# Substitutions in a nanobody against a bacterial dehydratase

The target is 3-hydroxyacyl-[acyl-carrier-protein] dehydratase from Dyadobacter.

Target sequence: MFLNSLYTVRSIDQEEGVIMAEIRLDASHPIYRGHFPGMPVTPGVIQLEIVKEIMQQHLGRKLRLKNMRTCKFLQILNPEETPVVNIGIKFTDGEFLEVMSSGSFKETVYFKAQSSYA

Starting nanobody, numbered sequentially along the chain like the target: QVQLVESGGGLVQAGGSLRLSCAASESISSFFAVGWFRQAPGPEREFVATIFLEYGLTNYRNSVKGRFTISRDNAKNTVYLQMNNMKPEDTAVYYCAAVVLRGGNLFSKTTYWGQGTQVTVSS

Predicted structure:
């Protein structure tokens, strides 16, 4: 669990089918040790785990990844350069929870994913 | 312990091309990241190009974008840096580097470095 360890939620807005969270990454977190000098990298699997944790917290549900339809990592997420990230989540609840997620800051998009959860 | 051995350095005229190779002692398909750094006379090693293998994301120093290409051949355990349209400011010792996860553990990363290969660009 990375919530309140690797990142904190600074603000969160929820509307029907939409979650918008602003998070702050902790660049001193042990996950960043051992990277290339000056290039700490938030692993892609961790970026996806953050999305899942935010959804579980605010939907009050345990989620299990069912299918990753698309997943694109477009820029390195370096917590020293970009400690604040906007997590956008759009979802439709049906037989499975269908999710479109992204992480961005200003005009830069770091990842986009389309996934389903049980 | 991972060993990295660079080759392909040498003297080239400005506008010319070189391809650097980096042979790894272990399978590079399991590495977290591979890359090239360089050090000119004076201060620190600077980042040149990296591949973050989890998602195939490449990253380049702005001054080499469009001129240099990092690539890899998993079957040969080799990382390449194709350097085109070279400039005198590219003169440096080039180092291959890799970030390796111990036991697949994201909290147990180690960066390994090669011994370097000299690249000199004459005007």
């Amino acid at each position: 669990m990375f919530l309140n360890s690797l990142y904190t939620v600074r603000s969160i807005d929820q509307e029907e089918g939409v979650i918008m969270a602003e998070i702050r990454l902790d660049a001193s977190h042990p996950i960043y040790r051992g990277h290339f000098p000056g290039m700490p990298v938030t692993p892609g699997v961790i970026q996806l785990e953050i999305v899942k944790e935010i959804m579980q917290q605010h939907l009050g549900r345990k989620l299990r990844l069912k299918n990753m339809r698309t997943c694109k990592f477009l820029q390195i997420l370096n917590p020293e350069e970009t400690p604040v990230v906007n997590i956008g989540i759009k979802f439709t609840d049906g037989e499975f929870l269908e999710v479109m997620s992204s992480g961005s800051f200003k005009e830069t998009v770091y990842f986009k994913a389309q996934s389903s959860y049980a | 312990q991972v060993q990295l051995v660079e080759s392909g350095g040498g003297l080239v005229q400005a506008g010319g091309s070189l391809r650097l190779s980096c042979a790894a002692s272990e399978s590079i398909s399991s590495f977290f990241a591979v890359g090239w750094f360089r050090q000119a006379p004076g201060p620190e090693r600077e980042f040149v190009a990296t591949i973050f293998l989890e998602y195939g994301l490449t990253n380049y120093r702005n001054s080499v974008k469009g001129r240099f290409t990092i690539s890899r051949d998993n079957a040969k355990n080799t990382v390449y840096l194709q350097m085109n349209n070279m400039k005198p400011e590219d003169t440096a010792v080039y180092y291959c580097a890799a970030v390796v996860l111990r036991g697949g553990n994201l909290f147990s990363k180690t960066t390994y470095w090669g011994q370097g290969t000299q690249v000199t660009v004459s005007s």

The structures and binding outcomes below are all computational estimates based on predicted interfaces; none has been measured.

## Phenylalanine in place of Leu57, proline in place of Ala97

This variant is predicted to bind much worse than the starting design, which therefore remains the baseline. Leu57, in CDR2, packs against the target's Leu74, Gln75 and Ile76, and phenylalanine keeps all three contacts. Ala97, in CDR3, touches the target's Phe36, and so does proline. The losses are elsewhere: Glu54 no longer packs on Gly44 or hydrogen-bonds to the backbone of Val45, and Thr111 loses its hydrogen bond to the backbone of His35. Perhaps the bulkier ring at 57 or the stiffer proline at 97 shifts the loops slightly, but the pair can't be separated.

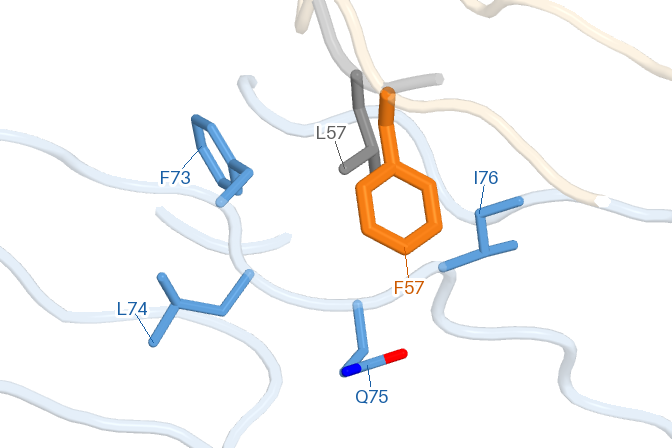
Phenylalanine in place of Leu57, with the old side chain in gray, the new one in orange and the target's Phe73, Leu74, Gln75 and Ile76 in blue. In every panel, a dashed line is a polar contact in that particular model; only those that persist from model to model count as bonds in the text.

## Proline in place of Ala33, asparagine in place of Thr111

By the score, this variant is far inferior to the baseline, and neither substitution is kept. In the baseline, Ala33 of CDR1 packs on the target's Phe36. Thr111 of CDR3 touches the same phenylalanine and hydrogen-bonds to the backbone of Gly34 and His35. With both changes in place, the model finds no binding arrangement it can trust, so there are no new contacts to interpret. One plausible factor is that asparagine is more polar than threonine and lacks its methyl group, which makes it a poorer neighbor for Phe36.

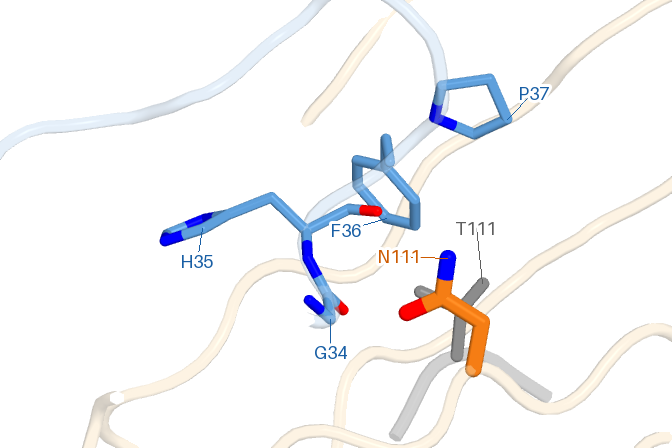
Asparagine in place of Thr111, laid onto the earlier design's pose, near the target's Gly34, His35, Phe36 and Pro37.

## Glutamate in place of Tyr55, glutamate in place of Val99

The prediction puts this variant far behind, and the baseline is unchanged. Tyr55, in CDR2, packs on the target's Gly44 and Phe73, while Val99, in CDR3, packs on His35 and Phe36. Once both are glutamate, no reliable pose emerges. The likely problem is charge: each substitution places a negative side chain where the baseline has contact with an aromatic residue of the target, and nothing in those contacts offers an obvious positive partner.

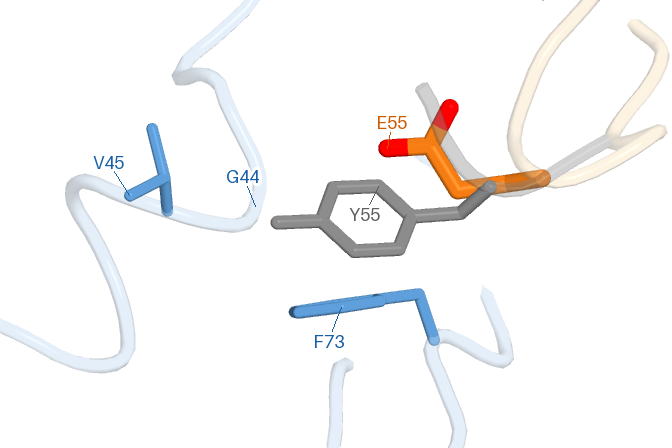
Glutamate in place of Tyr55, near the target's Gly44, Val45 and Phe73.

## Valine in place of Tyr55, methionine in place of Phe107

Together these substitutions are predicted to be helpful, by a clear margin, and both are carried into the new baseline. Tyr55 covers Gly44 and Phe73; valine gives up the glycine but still packs on Phe73. In CDR3, methionine takes over every contact Phe107 had, with His29, Pro30 and Ile31 of the target. Nearby, Glu54 trades its packing on Gly44 for packing on Pro43, and Thr50 loses touch with Met39. The contact list is hardly richer than before, so it doesn't explain the gain. A nonpolar side chain facing Phe73 may be part of the answer.

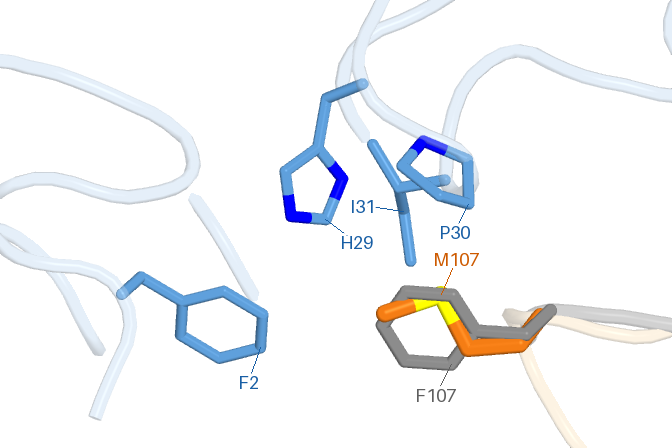
Methionine in place of Phe107, near the target's Phe2, His29, Pro30 and Ile31.

## Tyrosine in place of Phe32, tryptophan in place of Thr50

This variant is predicted to destabilize the complex severely, so Phe32 and Thr50 stay. Phe32, in CDR1, packs on the target's His35, Val41 and Pro43. Thr50, in CDR2, is a small residue against Phe36. The variant yields no dependable pose. Tyrosine keeps the ring but adds a polar hydroxyl in a largely nonpolar spot, and tryptophan is far larger than threonine; either could be the cause.

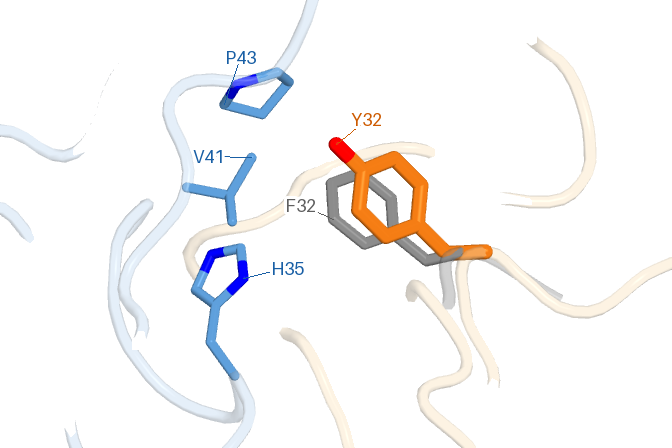
Tyrosine in place of Phe32, laid onto the earlier design's pose, near the target's His35, Val41 and Pro43.

## Proline in place of Ala33, alanine in place of Val34

Here the variant comes out far behind in the prediction, and the baseline holds. Both positions are in CDR1. Ala33 packs on the target's Phe36, whereas Val34 makes only marginal contact with it. The model can't place the variant with confidence. Since Val34 contributes so little directly, proline's rigidity at position 33 is the more natural suspect, though the pairing leaves that unproven.

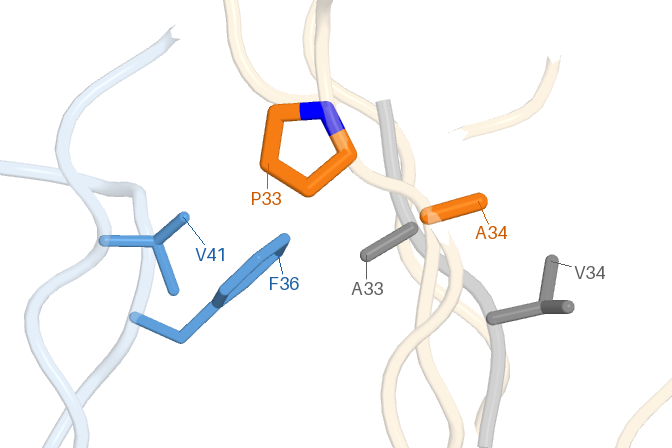
Proline in place of Ala33 and alanine in place of Val34, near the target's Phe36 and Val41.

## Aspartate in place of Phe32, valine in place of Ala97

The combination is predicted to be very harmful, and neither change is adopted. Phe32 packs on His35, Val41 and Pro43 of the target, and Ala97 on Phe36. No credible pose survives the two substitutions. Aspartate is small and negatively charged, so it can't replace the nonpolar surface that phenylalanine offers Val41 and Pro43. Valine at 97 is a modest increase in size whose own effect remains hidden.

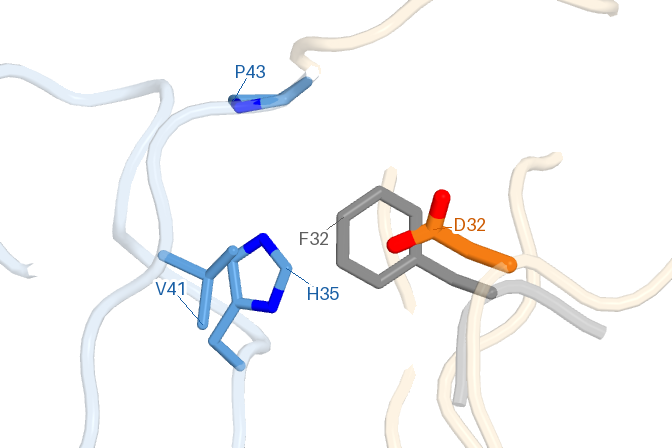
Aspartate in place of Phe32, near the target's His35, Val41 and Pro43.

## Alanine in place of Phe32, aspartate in place of Glu54

By the score this variant is much inferior, leaving the baseline as it was. Alanine at 32 has no lasting contact with the target, so the packing on His35, Val41 and Pro43 disappears. In CDR2, the shorter aspartate still packs on Pro43 and hydrogen-bonds to the backbone of Gly44, but loses the bond to the backbone of Val45. Thr50 gains contact with Met39 and Phe52 with His35, which evidently doesn't compensate. Both side chains are shorter than the originals, and lost reach is the simplest reading.

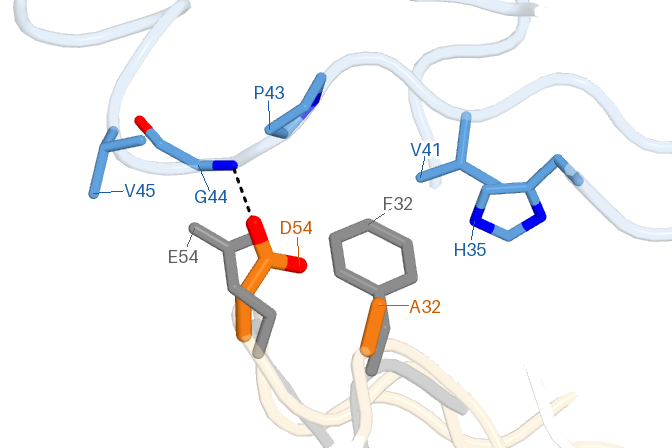
Aspartate in place of Glu54 and alanine in place of Phe32, near the target's His35, Val41, Pro43, Gly44 and Val45.

## Tryptophan in place of Leu57, phenylalanine in place of Leu106

This one is predicted to bind far worse, and both leucines are retained. In the baseline, Leu57 packs on the target's Phe73, Leu74, Gln75 and Ile76, and Leu106 of CDR3 packs on Ile31, Pro43 and Ile46. The model offers no convincing pose for the variant. Both replacements are nonpolar, so lost hydrophobicity is an unlikely culprit; their larger aromatic rings may simply not fit where leucine does.

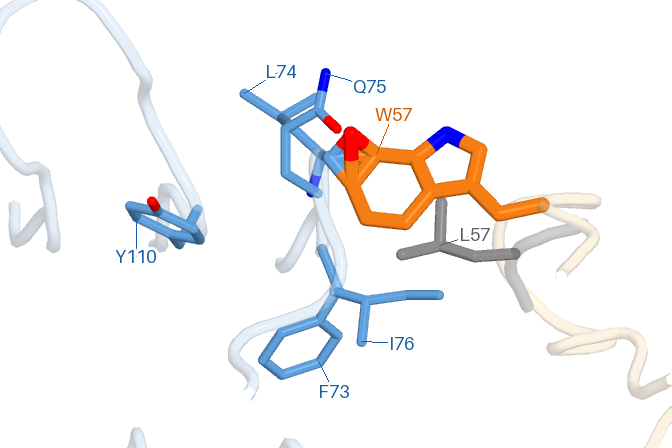
Tryptophan in place of Leu57, near the target's Phe73, Leu74, Gln75, Ile76 and Tyr110.

## Tyrosine in place of Val34, leucine in place of Lys109

The variant falls far behind the baseline in the prediction and is set aside. Val34 barely reaches the target's Phe36. Lys109, in CDR3, does much more: its side chain hydrogen-bonds to the backbone of Ile31 and packs on Gly34 and His35. No trustworthy pose results from the double change. Leucine cannot form that hydrogen bond, which probably matters, although the much bulkier tyrosine at 34 could also be disruptive.

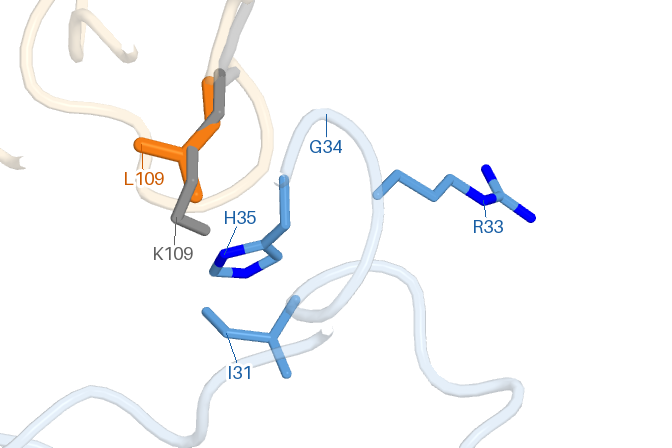
Leucine in place of Lys109, laid onto the earlier design's pose, near the target's Ile31, Arg33, Gly34 and His35.

## Leucine in place of Val55, isoleucine in place of Thr111

This pair is predicted to stabilize the complex, a clear improvement, and both substitutions join the baseline. Leucine at 55 keeps the packing on the target's Phe73. Isoleucine at 111 gives up threonine's hydrogen bonds to the backbone of Gly34 and His35, yet packs on Gly34 and Phe36. Elsewhere, Asn59 gains contact with Ile76 and Lys109 a hydrogen bond to the backbone of Arg33, while Ala33, Phe52 and Trp113 lose contacts with Phe36, Met39 and Pro37 respectively. The tally is mixed; larger nonpolar side chains beside Phe73 and Phe36 may account for the benefit.

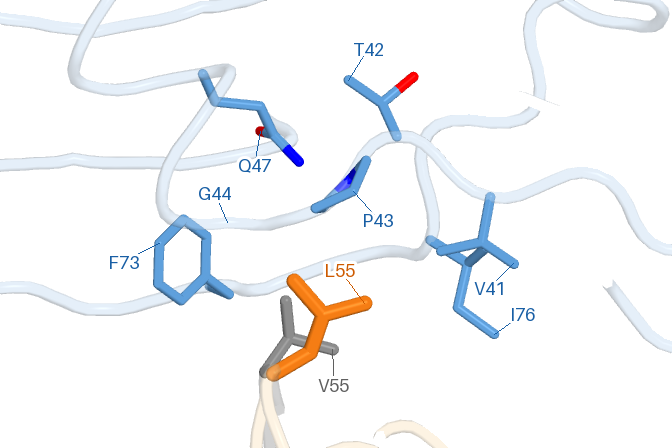
Leucine in place of Val55, near the target's Val41, Thr42, Pro43, Gly44, Gln47, Phe73 and Ile76.

## Leucine in place of Phe32, isoleucine in place of Phe52

The variant is predicted to bind worse, a plain loss but not a collapse, and the baseline keeps both phenylalanines. Leucine at 32 only grazes His35 and no longer packs on Val41 or Pro43. Isoleucine at 52, in CDR2, retains phenylalanine's contacts with Val41 and Ile76. Phe37 also loses Met39, and Lys109 its packing on His35. The contacts point toward position 32, where leucine is nonpolar but lacks the flat aromatic ring.

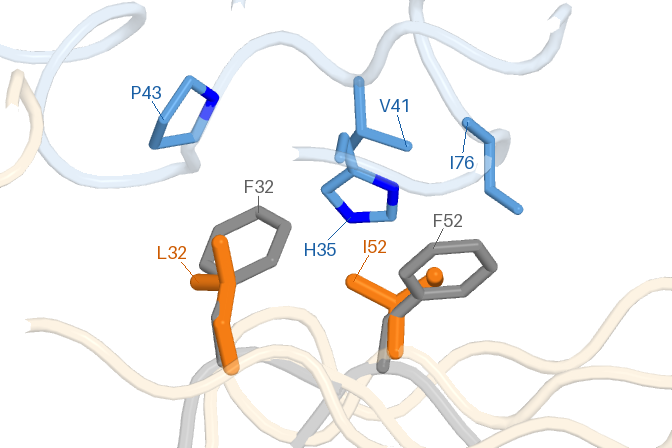
Isoleucine in place of Phe52 and leucine in place of Phe32, near the target's His35, Val41, Pro43 and Ile76.

## Aspartate in place of Leu57, valine in place of Ile111

Predicted to be strongly harmful, this variant changes nothing in the baseline. Leu57 packs on Phe73, Leu74, Gln75 and Ile76 of the target; Ile111 packs on Gly34 and Phe36. The model reaches no confident arrangement for the variant. A negative charge amid mostly nonpolar neighbors at 57 is the likelier cause, since valine differs from isoleucine only by being slightly smaller.

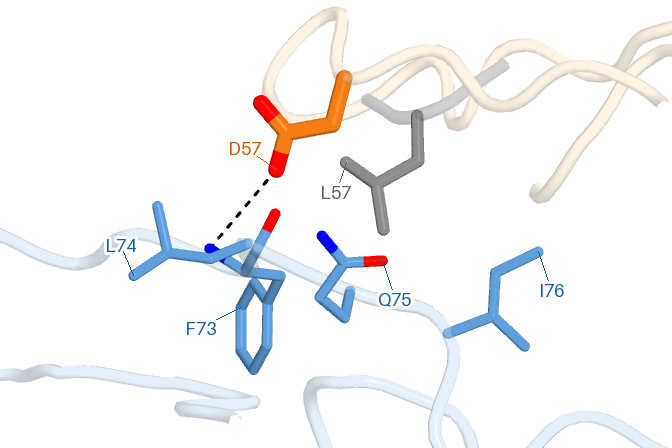
Aspartate in place of Leu57, near the target's Phe73, Leu74, Gln75 and Ile76.

## Arginine in place of Phe32, isoleucine in place of Leu55

The score places this variant well below the baseline, which stands. Phe32 packs on His35, Val41 and Pro43, and Leu55 on Phe73. No pose can be relied on after the change. Arginine is long, polar and positively charged, a poor match for Val41 and Pro43, whereas isoleucine is close to leucine in size and character.

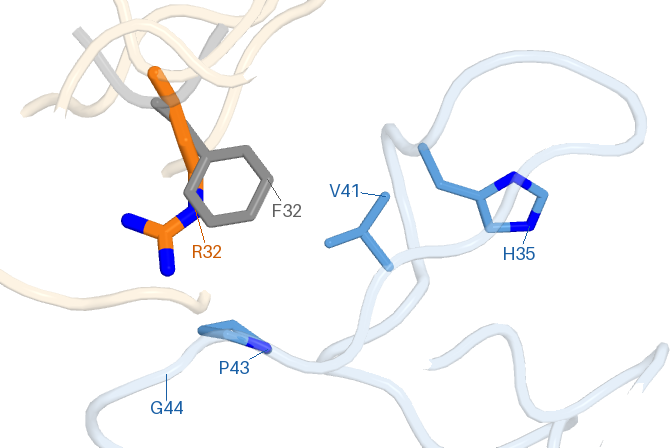
Arginine in place of Phe32, near the target's His35, Val41, Pro43 and Gly44.

## Leucine in place of Phe32, arginine in place of Gly35

This combination is predicted to destabilize the complex heavily, and neither substitution is kept. Phe32 makes its usual contacts with His35, Val41 and Pro43, while the binder's Gly35, also in CDR1, barely meets the target's Phe36. The variant has no dependable pose. Leucine at 32 did yield a readable pose alongside isoleucine at 52, so the large, charged arginine in place of glycine may be what makes matters worse here.

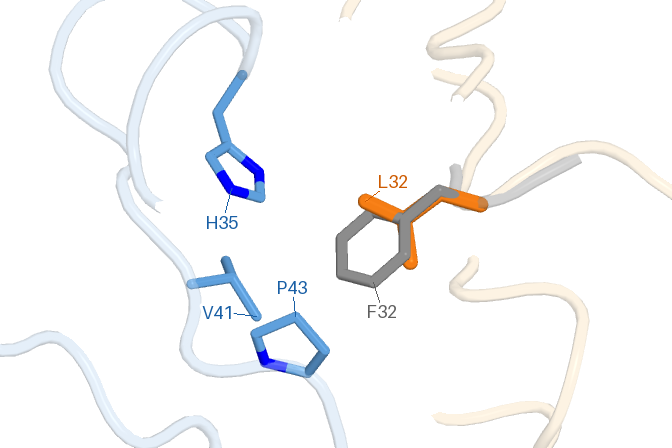
Leucine in place of Phe32, laid onto the earlier design's pose, near the target's His35, Val41 and Pro43.

## The resulting design

The best design carries four substitutions: leucine at 55, methionine at 107 and isoleucine at 111, with position 55 having passed through valine on the way from tyrosine. That makes three positions changed from the start, and the result is predicted to bind far better than the starting nanobody.

Final sequence: QVQLVESGGGLVQAGGSLRLSCAASESISSFFAVGWFRQAPGPEREFVATIFLELGLTNYRNSVKGRFTISRDNAKNTVYLQMNNMKPEDTAVYYCAAVVLRGGNLMSKTIYWGQGTQVTVSS

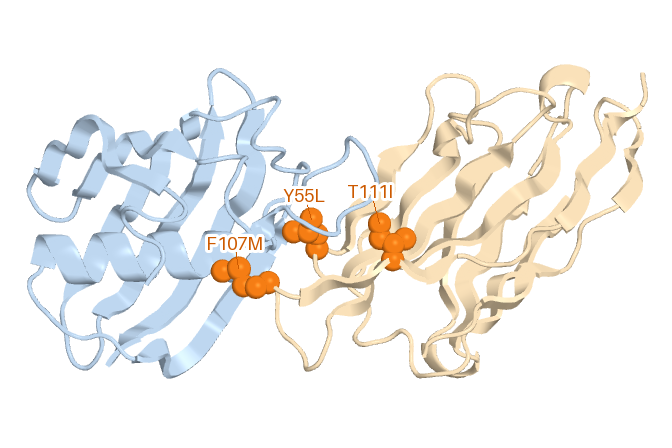
The whole final complex, with the target in pale blue, the binder in pale orange and the side chains that differ from the start as orange spheres.

## What this target wants from a binder

The predictions favor a mostly nonpolar binding surface, anchored by a few hydrogen bonds to the target's backbone. Since every variant changes two positions, these lessons are tendencies rather than isolated effects.

Position 32 calls for phenylalanine against His35, Val41 and Pro43: variants with tyrosine, leucine, alanine, aspartate or arginine there all do worse. Position 57 favors leucine along Phe73 to Ile76, as variants with larger rings or a negative charge fall behind. At 55, a nonpolar side chain suits Phe73, with valine and then leucine appearing in the improvements and glutamate in a failure. At 111, isoleucine's packing on Phe36 seems able to replace threonine's hydrogen bonds, and at 107 methionine serves well against His29, Pro30 and Ile31.

Polar groups still have a place at the edges. Glu54 and Lys109 reach the target's backbone, and variants that shorten the first or remove the second's charge are predicted to lose. Near Phe36, the safer course is to keep the small residues at 33, 35, 50 and 97, and to avoid proline at 33, which appears in two failed variants. Above all, avoid placing charge where the interface is nonpolar.